Designing an antibody Fv against L-dopachrome isomerase

The target is L-dopachrome isomerase from Methylacidiphilum: MPYLSIETNVSLTEREQKELVEAASRFIVEKMNKPQAYTMVSWAGVKRILFAGNEEPAAFVELRAINLPLERCGEFSREICSLLEKHCGIKAERVFINFSDVSAKLWGYNRTTFG

The starting binder is an antibody Fv: VH: QVQLQQSGADLVRPGASVKLSCTASGFTITSNELHWVKQRPEQGLEWIGRIILRFDSVKYAPKFQDKATLTADTSSNTAYLQLSSLTSEDTAVYYCGRPGFLDSWGQGTTLTVSS VL: DIVMTQSQKLMSTSVGDRVSITCKASQIVSGILAWYQQKPGQSPKPLIYLASHRHTGVPDRFTGSGSGTDFTLTINNVQSDDLADYFCLQELNTPLTFGAGTKLELK

In silico complex, binder last:
């Protein structure tokens, strides 16, 4: 039940947005061992971002999951940074990632929760 | 109506290979993940692996890494399970399925490996 | 891999009884657990999804409970048509993993 969202100040074409969303979804399914059926990835559109006092390319990523393996978040950070560099030209030093381990009781789905 | 129609029962010799089919109707295999499961009477149900055509991604359980090959043909909306170097341990019923909580199992294919 | 353990392989019962079939996960799977019924010569049929929700057409006498690692399928007022194998399945992570099954038979 992972959800990954991407905010950036880099403009992407519709095709590039699709490619980014698919690449992020592939990362979750393959590297986090999650079923595709419960994986959601969102492109949040272009944002104005001031980071470290400038507006150079930057991104903020949220990755929320039930039973998130905390010991592997360093690995996930590397994978997400590589993905953003490849698809958006954003340097890893300008990427923030917030990882959230979410209780299944707090995750609604299909008129109920996962817990 | 979602349906998964599997190929008929097969009898093969040890050492041969076999290719079992699973044809989807009511959905496209390019937009879904498909899973394969093995069942022997005393061994229960074992997950073989899954294929995701959108990502060109296949994952196998470790036990099946060198036994099974998952492929698909988008033009016929059909997924395939190829089993190699057959032994009596491969005699089983094989199911294909779509994940989730819906009634999405194929009817099963009985494979008999016998000299 | 998440191991699903059904400690009872065979349970004997009588029509009208209440039985409870258990399933334990080696890691937290929360509520992402399903129960299946299988009769001889048939494919598995879904009973319960998300640990506690009955599939369409499943009688009210079937109830699922539990979360985390410990799960129970309860059959109230057992009928002769309920004599089958029952499996749990976790779908939190791949590899997807099944319990070994519990056979329910008449005394």
């Amino acid at each position: 039940m992972p959800y990954l969202s991407i905010e950036t100040n880099v403009s992407l074409t519709e095709r590039e947005q699709k490619e980014l969303v698919e690449a992020a979804s592939r990362f979750i399914v393959e590297k986090m061992n999650k079923p595709q059926a419960y994986t959601m990835v969102s492109w949040a559109g272009v944002k104005r971002i001031l980071f470290a006092g400038n507006e150079e390319p930057a991104a903020f990523v949220e990755l929320r999951a039930i039973n998130l393996p905390l010991e592997r978040c360093g690995e996930f950070s590397r994978e997400i940074c590589s993905l953003l560099e490849k698809h958006c030209g954003i340097k890893a030093e300008r990427v923030f990632i917030n990882f959230s381990d979410v209780s299944a009781k707090l995750w609604g789905y299909n008129r109920t929760t996962f817990g | 109506q979602v349906q998964l129609q599997q190929s008929g029962a097969d009898l093969v010799r040890p050492g041969a290979s076999v290719k079992l089919s699973c044809t989807a109707s009511g959905f496209t295999i390019t937009s879904n993940e498909l899973h394969w499961v093995k069942q022997r009477p005393e061994q229960g149900l074992e997950w073989i692996g899954r294929i995701i055509l959108r990502f060109d991604s296949v994952k196998y359980a470790p036990k099946f890494q060198d036994k099974a090959t998952l492929t698909a043909d988008t033009s016929s909306n059909t997924a395939y399970l190829q089993l190699s170097s057959l032994t009596s341990e491969d005699t089983a019923v094989y199911y294909c399925g779509r994940p989730g909580f819906l009634d999405s199992w194929g009817q099963g294919t009985t494979l008999t490996v016998s000299s | 891999d998440i191991v699903m353990t059904q400690s009872q392989k065979l349970m004997s019962t009588s029509v009208g009884d209440r039985v409870s079939i258990t399933c334990k996960a080696s890691q937290i799977v929360s509520g992402i657990l399903a129960w299946y019924q299988q009769k001889p010569g048939q494919s598995p049929k879904p009973l319960i999804y998300l640990a506690s929700h009955r599939h369409t057409g499943v009688p009210d006498r079937f109830t699922g409970s539990g979360s985390g690692t410990d799960f129970t399928l309860t059959i109230n007022n057992v009928q002769s048509d309920d004599l089958a194998d029952y499996f749990c399945l976790q779908e939190l992570n791949t590899p997807l993993t099944f319990g070994a099954g519990t056979k329910l038979e008449l005394k």

Numbering runs sequentially along each chain rather than by an antibody scheme. Binder residues are marked VH or VL, and unmarked residues belong to the target.

The site combines a helix with several loops. Along the helix, VH R54 forms a salt bridge with E22, VH F55 lies against E22, S25 and R26, and VH S57 hydrogen-bonds to E30. The following loop, N33 to Y38, meets both binder chains, largely through hydrogen bonds. VL also reaches M1, N67, Y109, T112 and F114.

All structures and outcomes here are computed, with each edit's effect inferred from a predicted interface rather than measured. Each candidate is built on the best design so far, called the reference, and compared with it.

VL I32F + VL T94V ranks worse than the starting reference. The phenylalanine keeps isoleucine's contacts with M1 and F114 and adds Y38 and I66. Valine preserves the main-chain hydrogen bond with N33 but, lacking a hydroxyl, replaces threonine's other bond there with packing. Wider contact does not ensure a better design, and either edit could carry the cost.

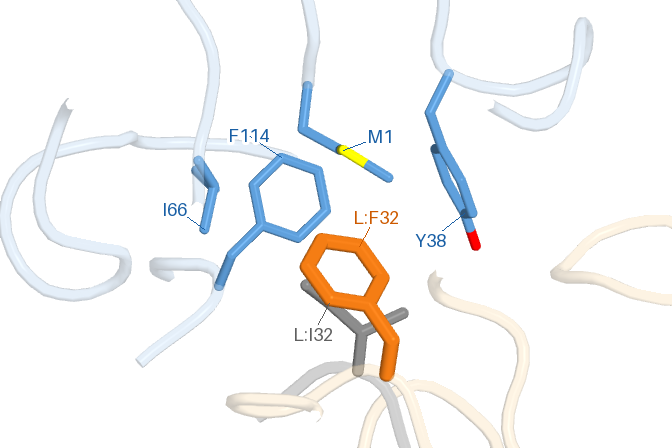
VL I32F is shown near M1, Y38, I66 and F114, with the old side chain gray, the new one orange and target residues blue. Throughout, dashed lines are the polar contacts of just the one model drawn; the text goes by what most predictions agree on, which may be fewer bonds.

VH F101W + VL L50I ranks about level with the reference, which stays. The larger tryptophan extends from Y38 to Y109 and F114, while VL position 50 gives up Y109 and retains F114. Coverage of Y109 passes from one chain to the other, so gain and loss may cancel.

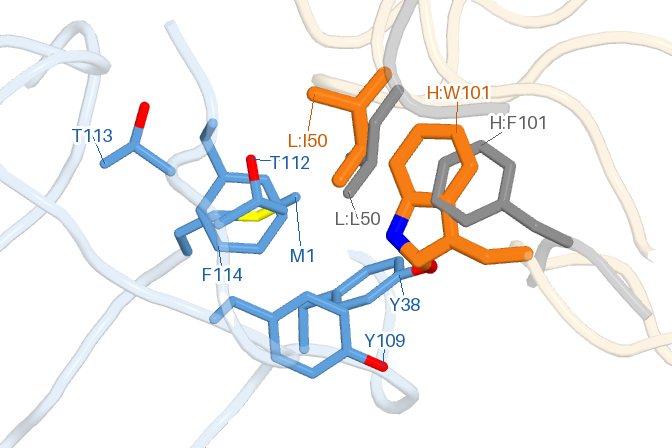
VH F101W and VL L50I are shown with target Y38, Y109 and F114.

For VH R50M + VL L50D, the predicted effect is strongly negative. No reliable binding arrangement emerges, so only the old contacts can guide us. VH R50 merely grazes V29 and E30, whereas VL L50 rests on Y109 and F114. Burying a carboxylate against those rings would plausibly be costly, though losing the arginine may matter too.

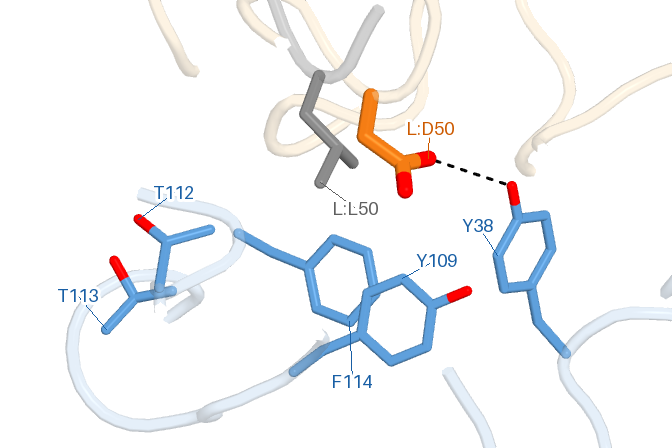
VL L50D is shown beside target Y109, T112 and F114.

VL G31H + VL N93K is far less likely to bind, by the model, and its placement is uncertain. In the reference, VL G31 bonds backbone to backbone with F114, and VL N93 hydrogen-bonds to K34. Histidine may crowd a close approach that glycine allows, and lysine may be repelled by K34.

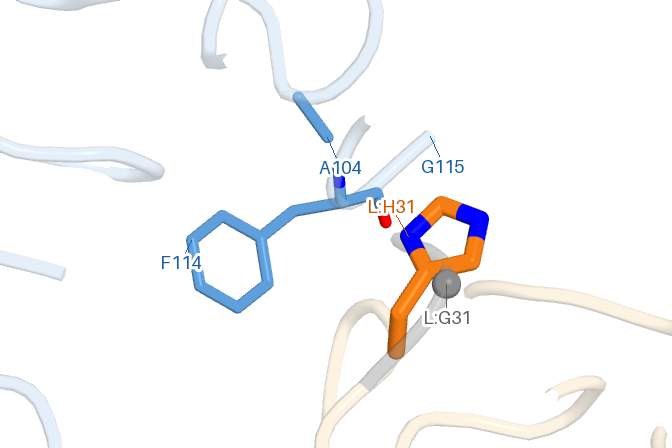
VL G31H is shown near target A104, F114 and G115.

VL I28K + VL T94V leaves the ranking essentially unchanged and is not kept. VL position 28 bonds to N67 through its backbone, which lysine does as readily as isoleucine. Valine again trades a hydrogen bond for packing at N33. Since that trade is tolerated here, VL I32F becomes the likelier cause of the first candidate's decline.

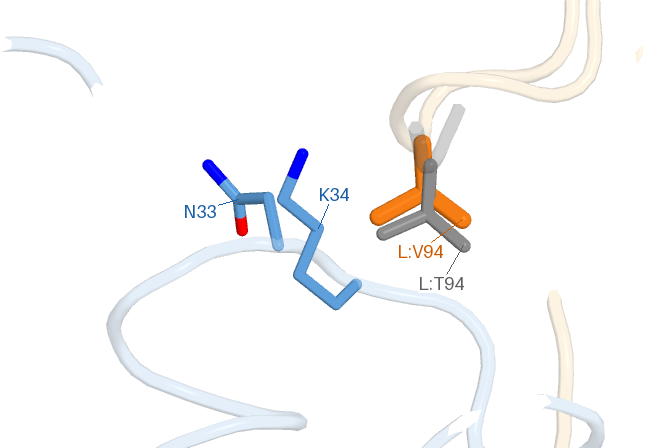
VL T94V is shown with target N33 and K34.

VH F55L + VL Y49Q ranks far higher, and both edits enter the reference. Leucine keeps the backbone bond to R26 and the contacts with E22 and S25, but its packing shifts from R26 to V29. A branched aliphatic side chain may fit this hydrophobic spot on the helix better than a flat ring. In the framework, VL Y49 only brushes N110, and glutamine makes no lasting target contact. The contacts point toward the leucine, but the two effects are not separated.

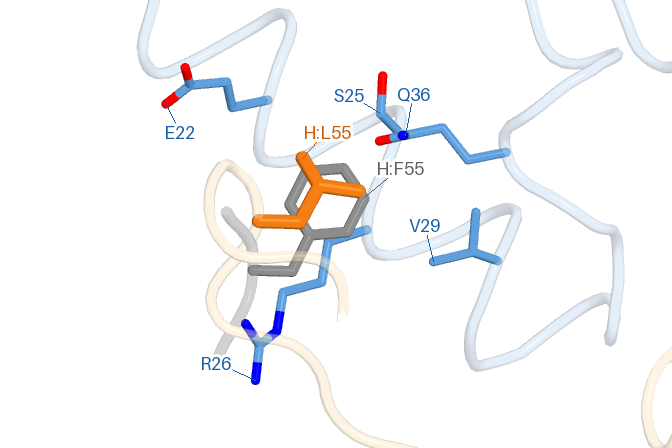
VH F55L is shown against target E22, S25, R26 and V29.

VH L55V + VL G31L ranks far lower than this new reference. The shorter valine touches E22 and R26 but loses S25 and V29, suggesting that reach matters on the helix. VL L31 retains the backbone bond with F114 and adds side-chain contact, although replacing glycine may strain the loop.

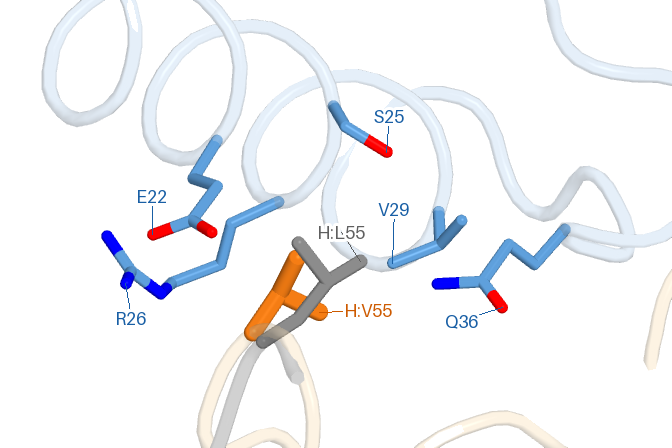
VH L55V is shown against target E22, S25, R26 and V29.

The predicted effect of VH E33M + VL L92T is strongly negative, and the model cannot place the binder with confidence. VH E33 hydrogen-bonds to the backbone of Q36 and A37, a job for which methionine is poorly equipped. VL L92 only skims N33, K34, P35 and N67 in this reference, so the lost glutamate is the more plausible cause.

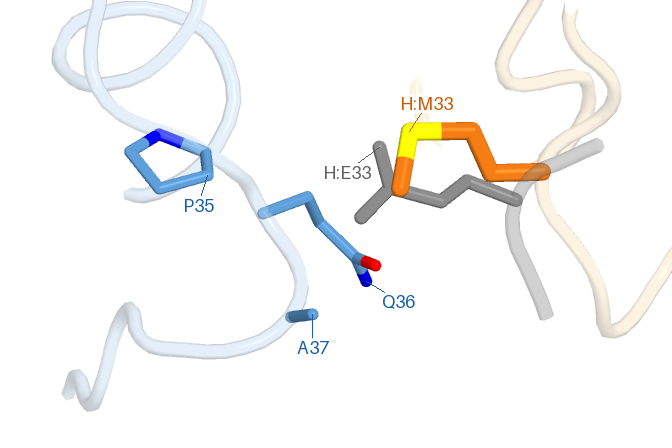
VH E33M is shown beside target P35, Q36 and A37.

VH F101L + VL L92H ranks better and becomes the reference. VH position 101 moves its contact from Y38 to Y109. At VL position 92, a loosely engaged leucine gives way to a histidine that sits against M1 and I66 and hydrogen-bonds to K34. Its polar ring seems suited to this mixed surface, though either edit may contribute. Nearby, VL S30 gains contact with I66, and VL I28 loses its bond to N67.

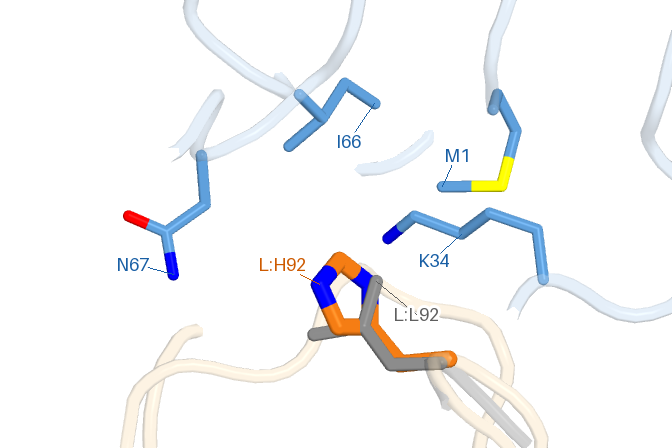
VL L92H is shown among target M1, K34, I66 and N67.

With VL S30E + VL G31L, the design ranks far worse. Glutamate keeps the contact with I66 and reaches A104. Leucine lies against F114 and G115, but the backbone bond to F114 disappears, and VL H92 loses I66. The added bulk may push this loop out of its close fit.

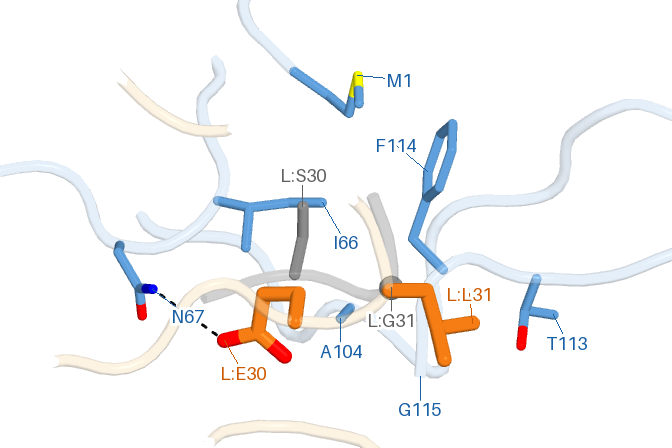
VL S30E and VL G31L are shown with target I66, A104, F114 and G115.

VL S30R + VL N93K is much less likely to bind, by the model, and yields no dependable structure of the complex. The edits replace a small serine against I66 and an asparagine bonded to K34 with long, positive side chains. Crowding and charge repulsion are both reasonable suspects.

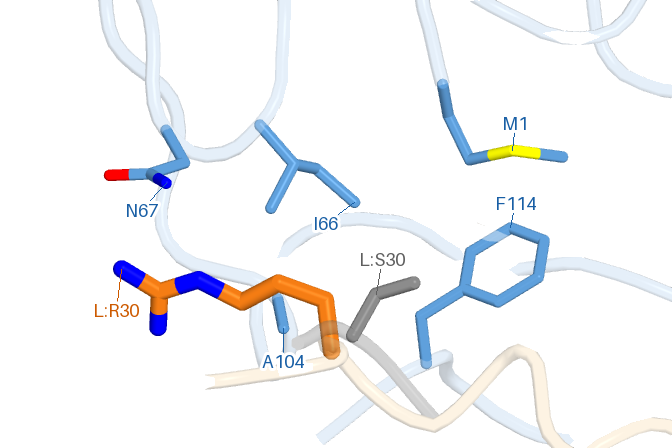
VL S30R is shown near target I66, N67 and F114.

VH R50G + VH L55F ranks far lower. The restored phenylalanine contacts R26 and Q36 in place of V29, and glycine loses the arginine's light touch on V29 and E30. VH S57 also stops resting on E30, and VL T94 loses a hydrogen bond to N33. This fits a preference for leucine, but the arginine may also support the neighbouring loops.

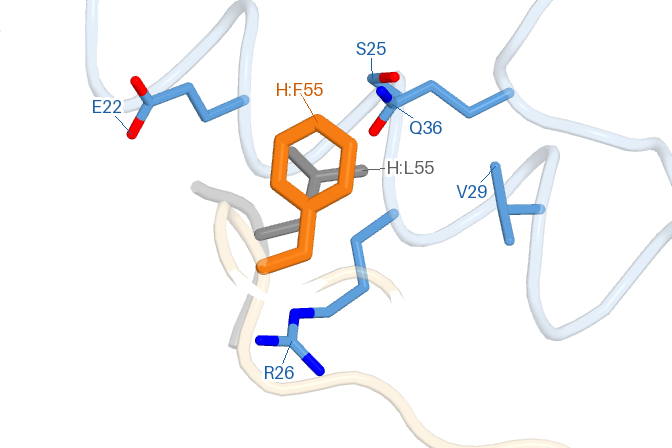
VH L55F is shown with target S25, R26, V29 and Q36.

VL I28L + VL N93S has a negative predicted effect. VL position 28 recovers its backbone bond to N67, while serine loses the bond to K34 and only grazes N33 and P35. Serine is polar but may be too short to stand in for asparagine.

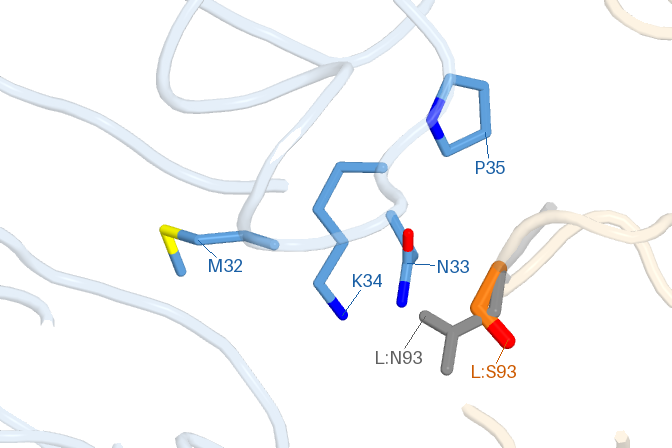
VL N93S is shown beside target N33, K34 and P35.

VL I32F + VL H92E ranks worse. Phenylalanine keeps M1 and F114 but exchanges Y38, which VL I32 touches in this reference, for I66. Glutamate forms a salt bridge with K34 and engages N67, yet gives up histidine's packing against M1 and I66. VL S30 also loses I66. The new charge pair apparently fails to make up for the rearranged packing.

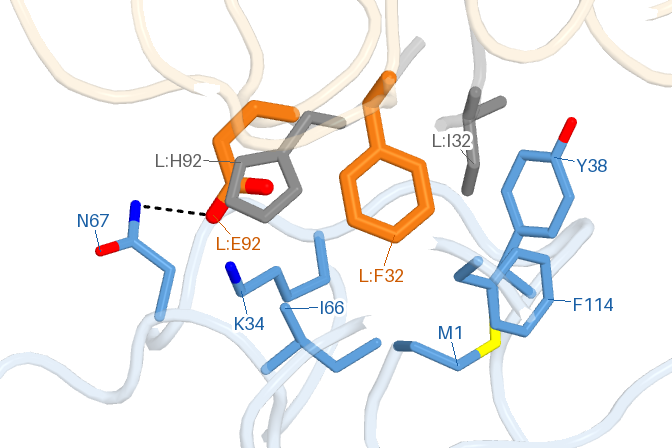
VL I32F and VL H92E are shown among target M1, K34, I66, N67 and F114.

VH L55F + VH D56G ranks far below the reference. Phenylalanine again leaves V29 for R26 and Q36, and VH I52 loses V29 as well. VH position 56 has only a marginal contact with R26 either way. Uncovering V29 may be costly, and glycine may also loosen the loop.

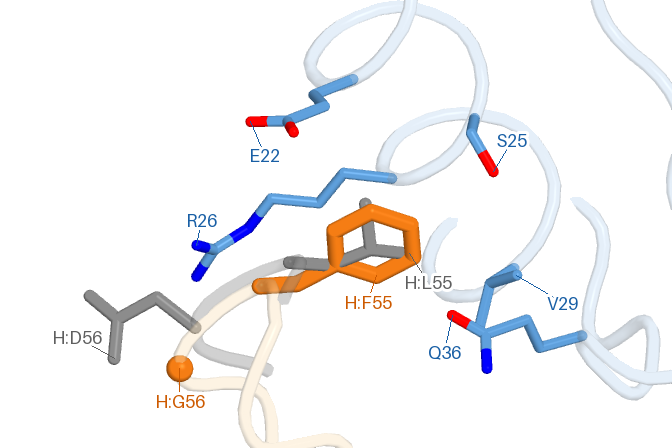
VH L55F and VH D56G are shown near target E22, R26, V29 and Q36.

For VH L55F + VH G100F, the predicted effect is large and negative. Here VH F55 keeps V29 and adds R26 but loses E22, while VH I52 again comes away from V29. VH F100 presses against A37 and Y38, which glycine hardly reaches. Phenylalanine at VH position 55 now accompanies a steep fall with three different partners, suggesting that leucine's overall fit matters beyond simply touching V29.

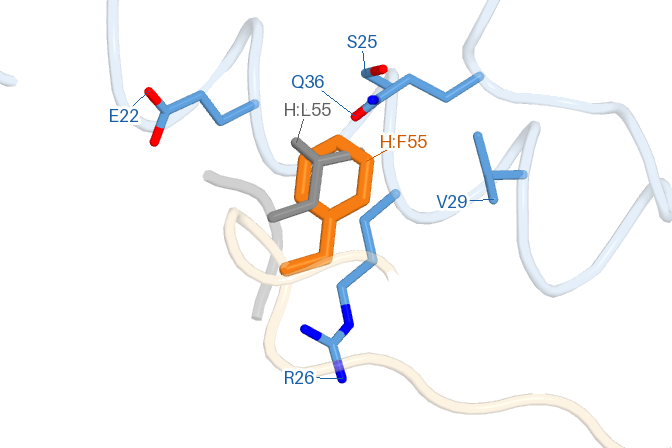
VH L55F is shown against target E22, S25, R26 and V29.

VL I32V + VL N93K is less likely to bind, by the model. Valine meets M1, Y38 and F114 just as isoleucine does, and VL I28 regains its bond to N67. Lysine, however, loses the hydrogen bond to K34 and only brushes N33 and P35. That loss is the clearer explanation, though valine may also fill its space less well.

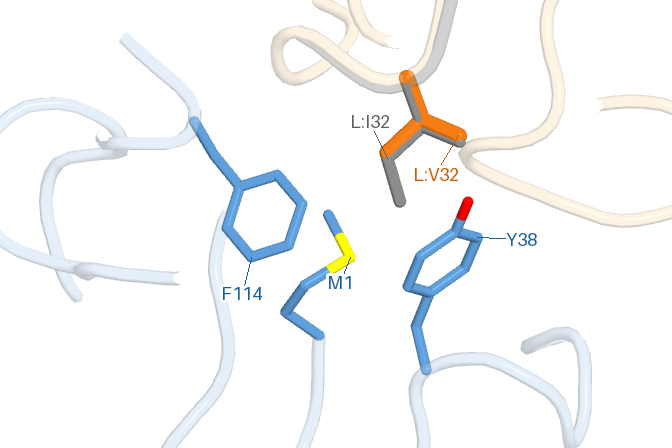
VL I32V is shown among target M1, Y38 and F114.

VH R54N + VH G100L ranks lower. Short, neutral asparagine cannot keep the salt bridge with E22 and makes only glancing contact with E22 and Q36. Leucine adds packing against A37 and Y38, VL E91 gains P35, and VL S30 loses I66. The added surface seems insufficient to replace the charge pair, or may itself be unwelcome.

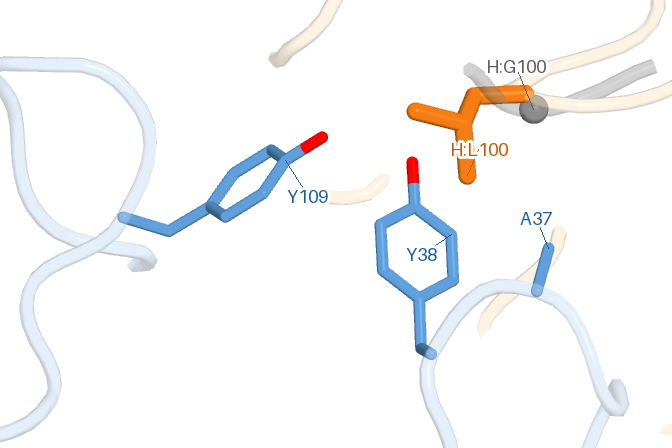
VH G100L is shown near target A37, Y38 and Y109.

The best design overall carries VH F55L + VH F101L + VL Y49Q + VL L92H. It ranks far higher than the start, and its interface is predicted with confidence.

Its sequence is: VH: QVQLQQSGADLVRPGASVKLSCTASGFTITSNELHWVKQRPEQGLEWIGRIILRLDSVKYAPKFQDKATLTADTSSNTAYLQLSSLTSEDTAVYYCGRPGLLDSWGQGTTLTVSS VL: DIVMTQSQKLMSTSVGDRVSITCKASQIVSGILAWYQQKPGQSPKPLIQLASHRHTGVPDRFTGSGSGTDFTLTINNVQSDDLADYFCLQEHNTPLTFGAGTKLELK

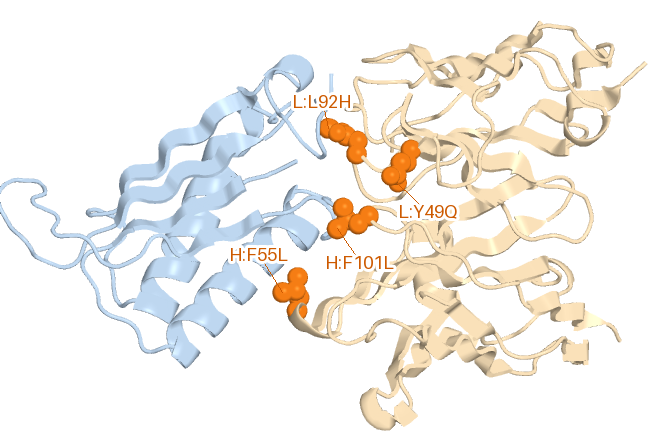
The whole final complex is shown with the target pale blue, the binder pale orange and the side chains that differ from the start as orange spheres.

On this target's helix, the predictions favor a medium-sized aliphatic side chain flanked by polar partners. VH L55 covers E22, S25 and V29, with VH I52 also on V29, VH R54 paired with E22 and VH S57 bonded to E30. Along the next loop they favor keeping the hydrogen bonds: VH E33 to the backbone of Q36 and A37, VH K59 and VL T94 to N33, and VL N93 to K34.

Where K34 meets M1 and I66, the favored design has VL H92, which can both pack and hydrogen-bond. The aromatic patch of Y38, Y109 and F114 is met by moderate hydrophobic side chains at VL I32, VL L50 and VH L101. Small residues at VL S30 and VL G31 appear to allow a close approach to I66 and the backbone of F114.

Because the edits come in pairs, these single-position preferences remain inferences. The predictions disfavor candidates with phenylalanine or valine at VH position 55, bulk at VL positions 30 to 32 or VH position 100, a negative charge at VL position 50, or replacements for VH E33, VH R54 or VL N93. They favor a close fit that preserves the polar anchors over larger side chains that merely touch more of the target.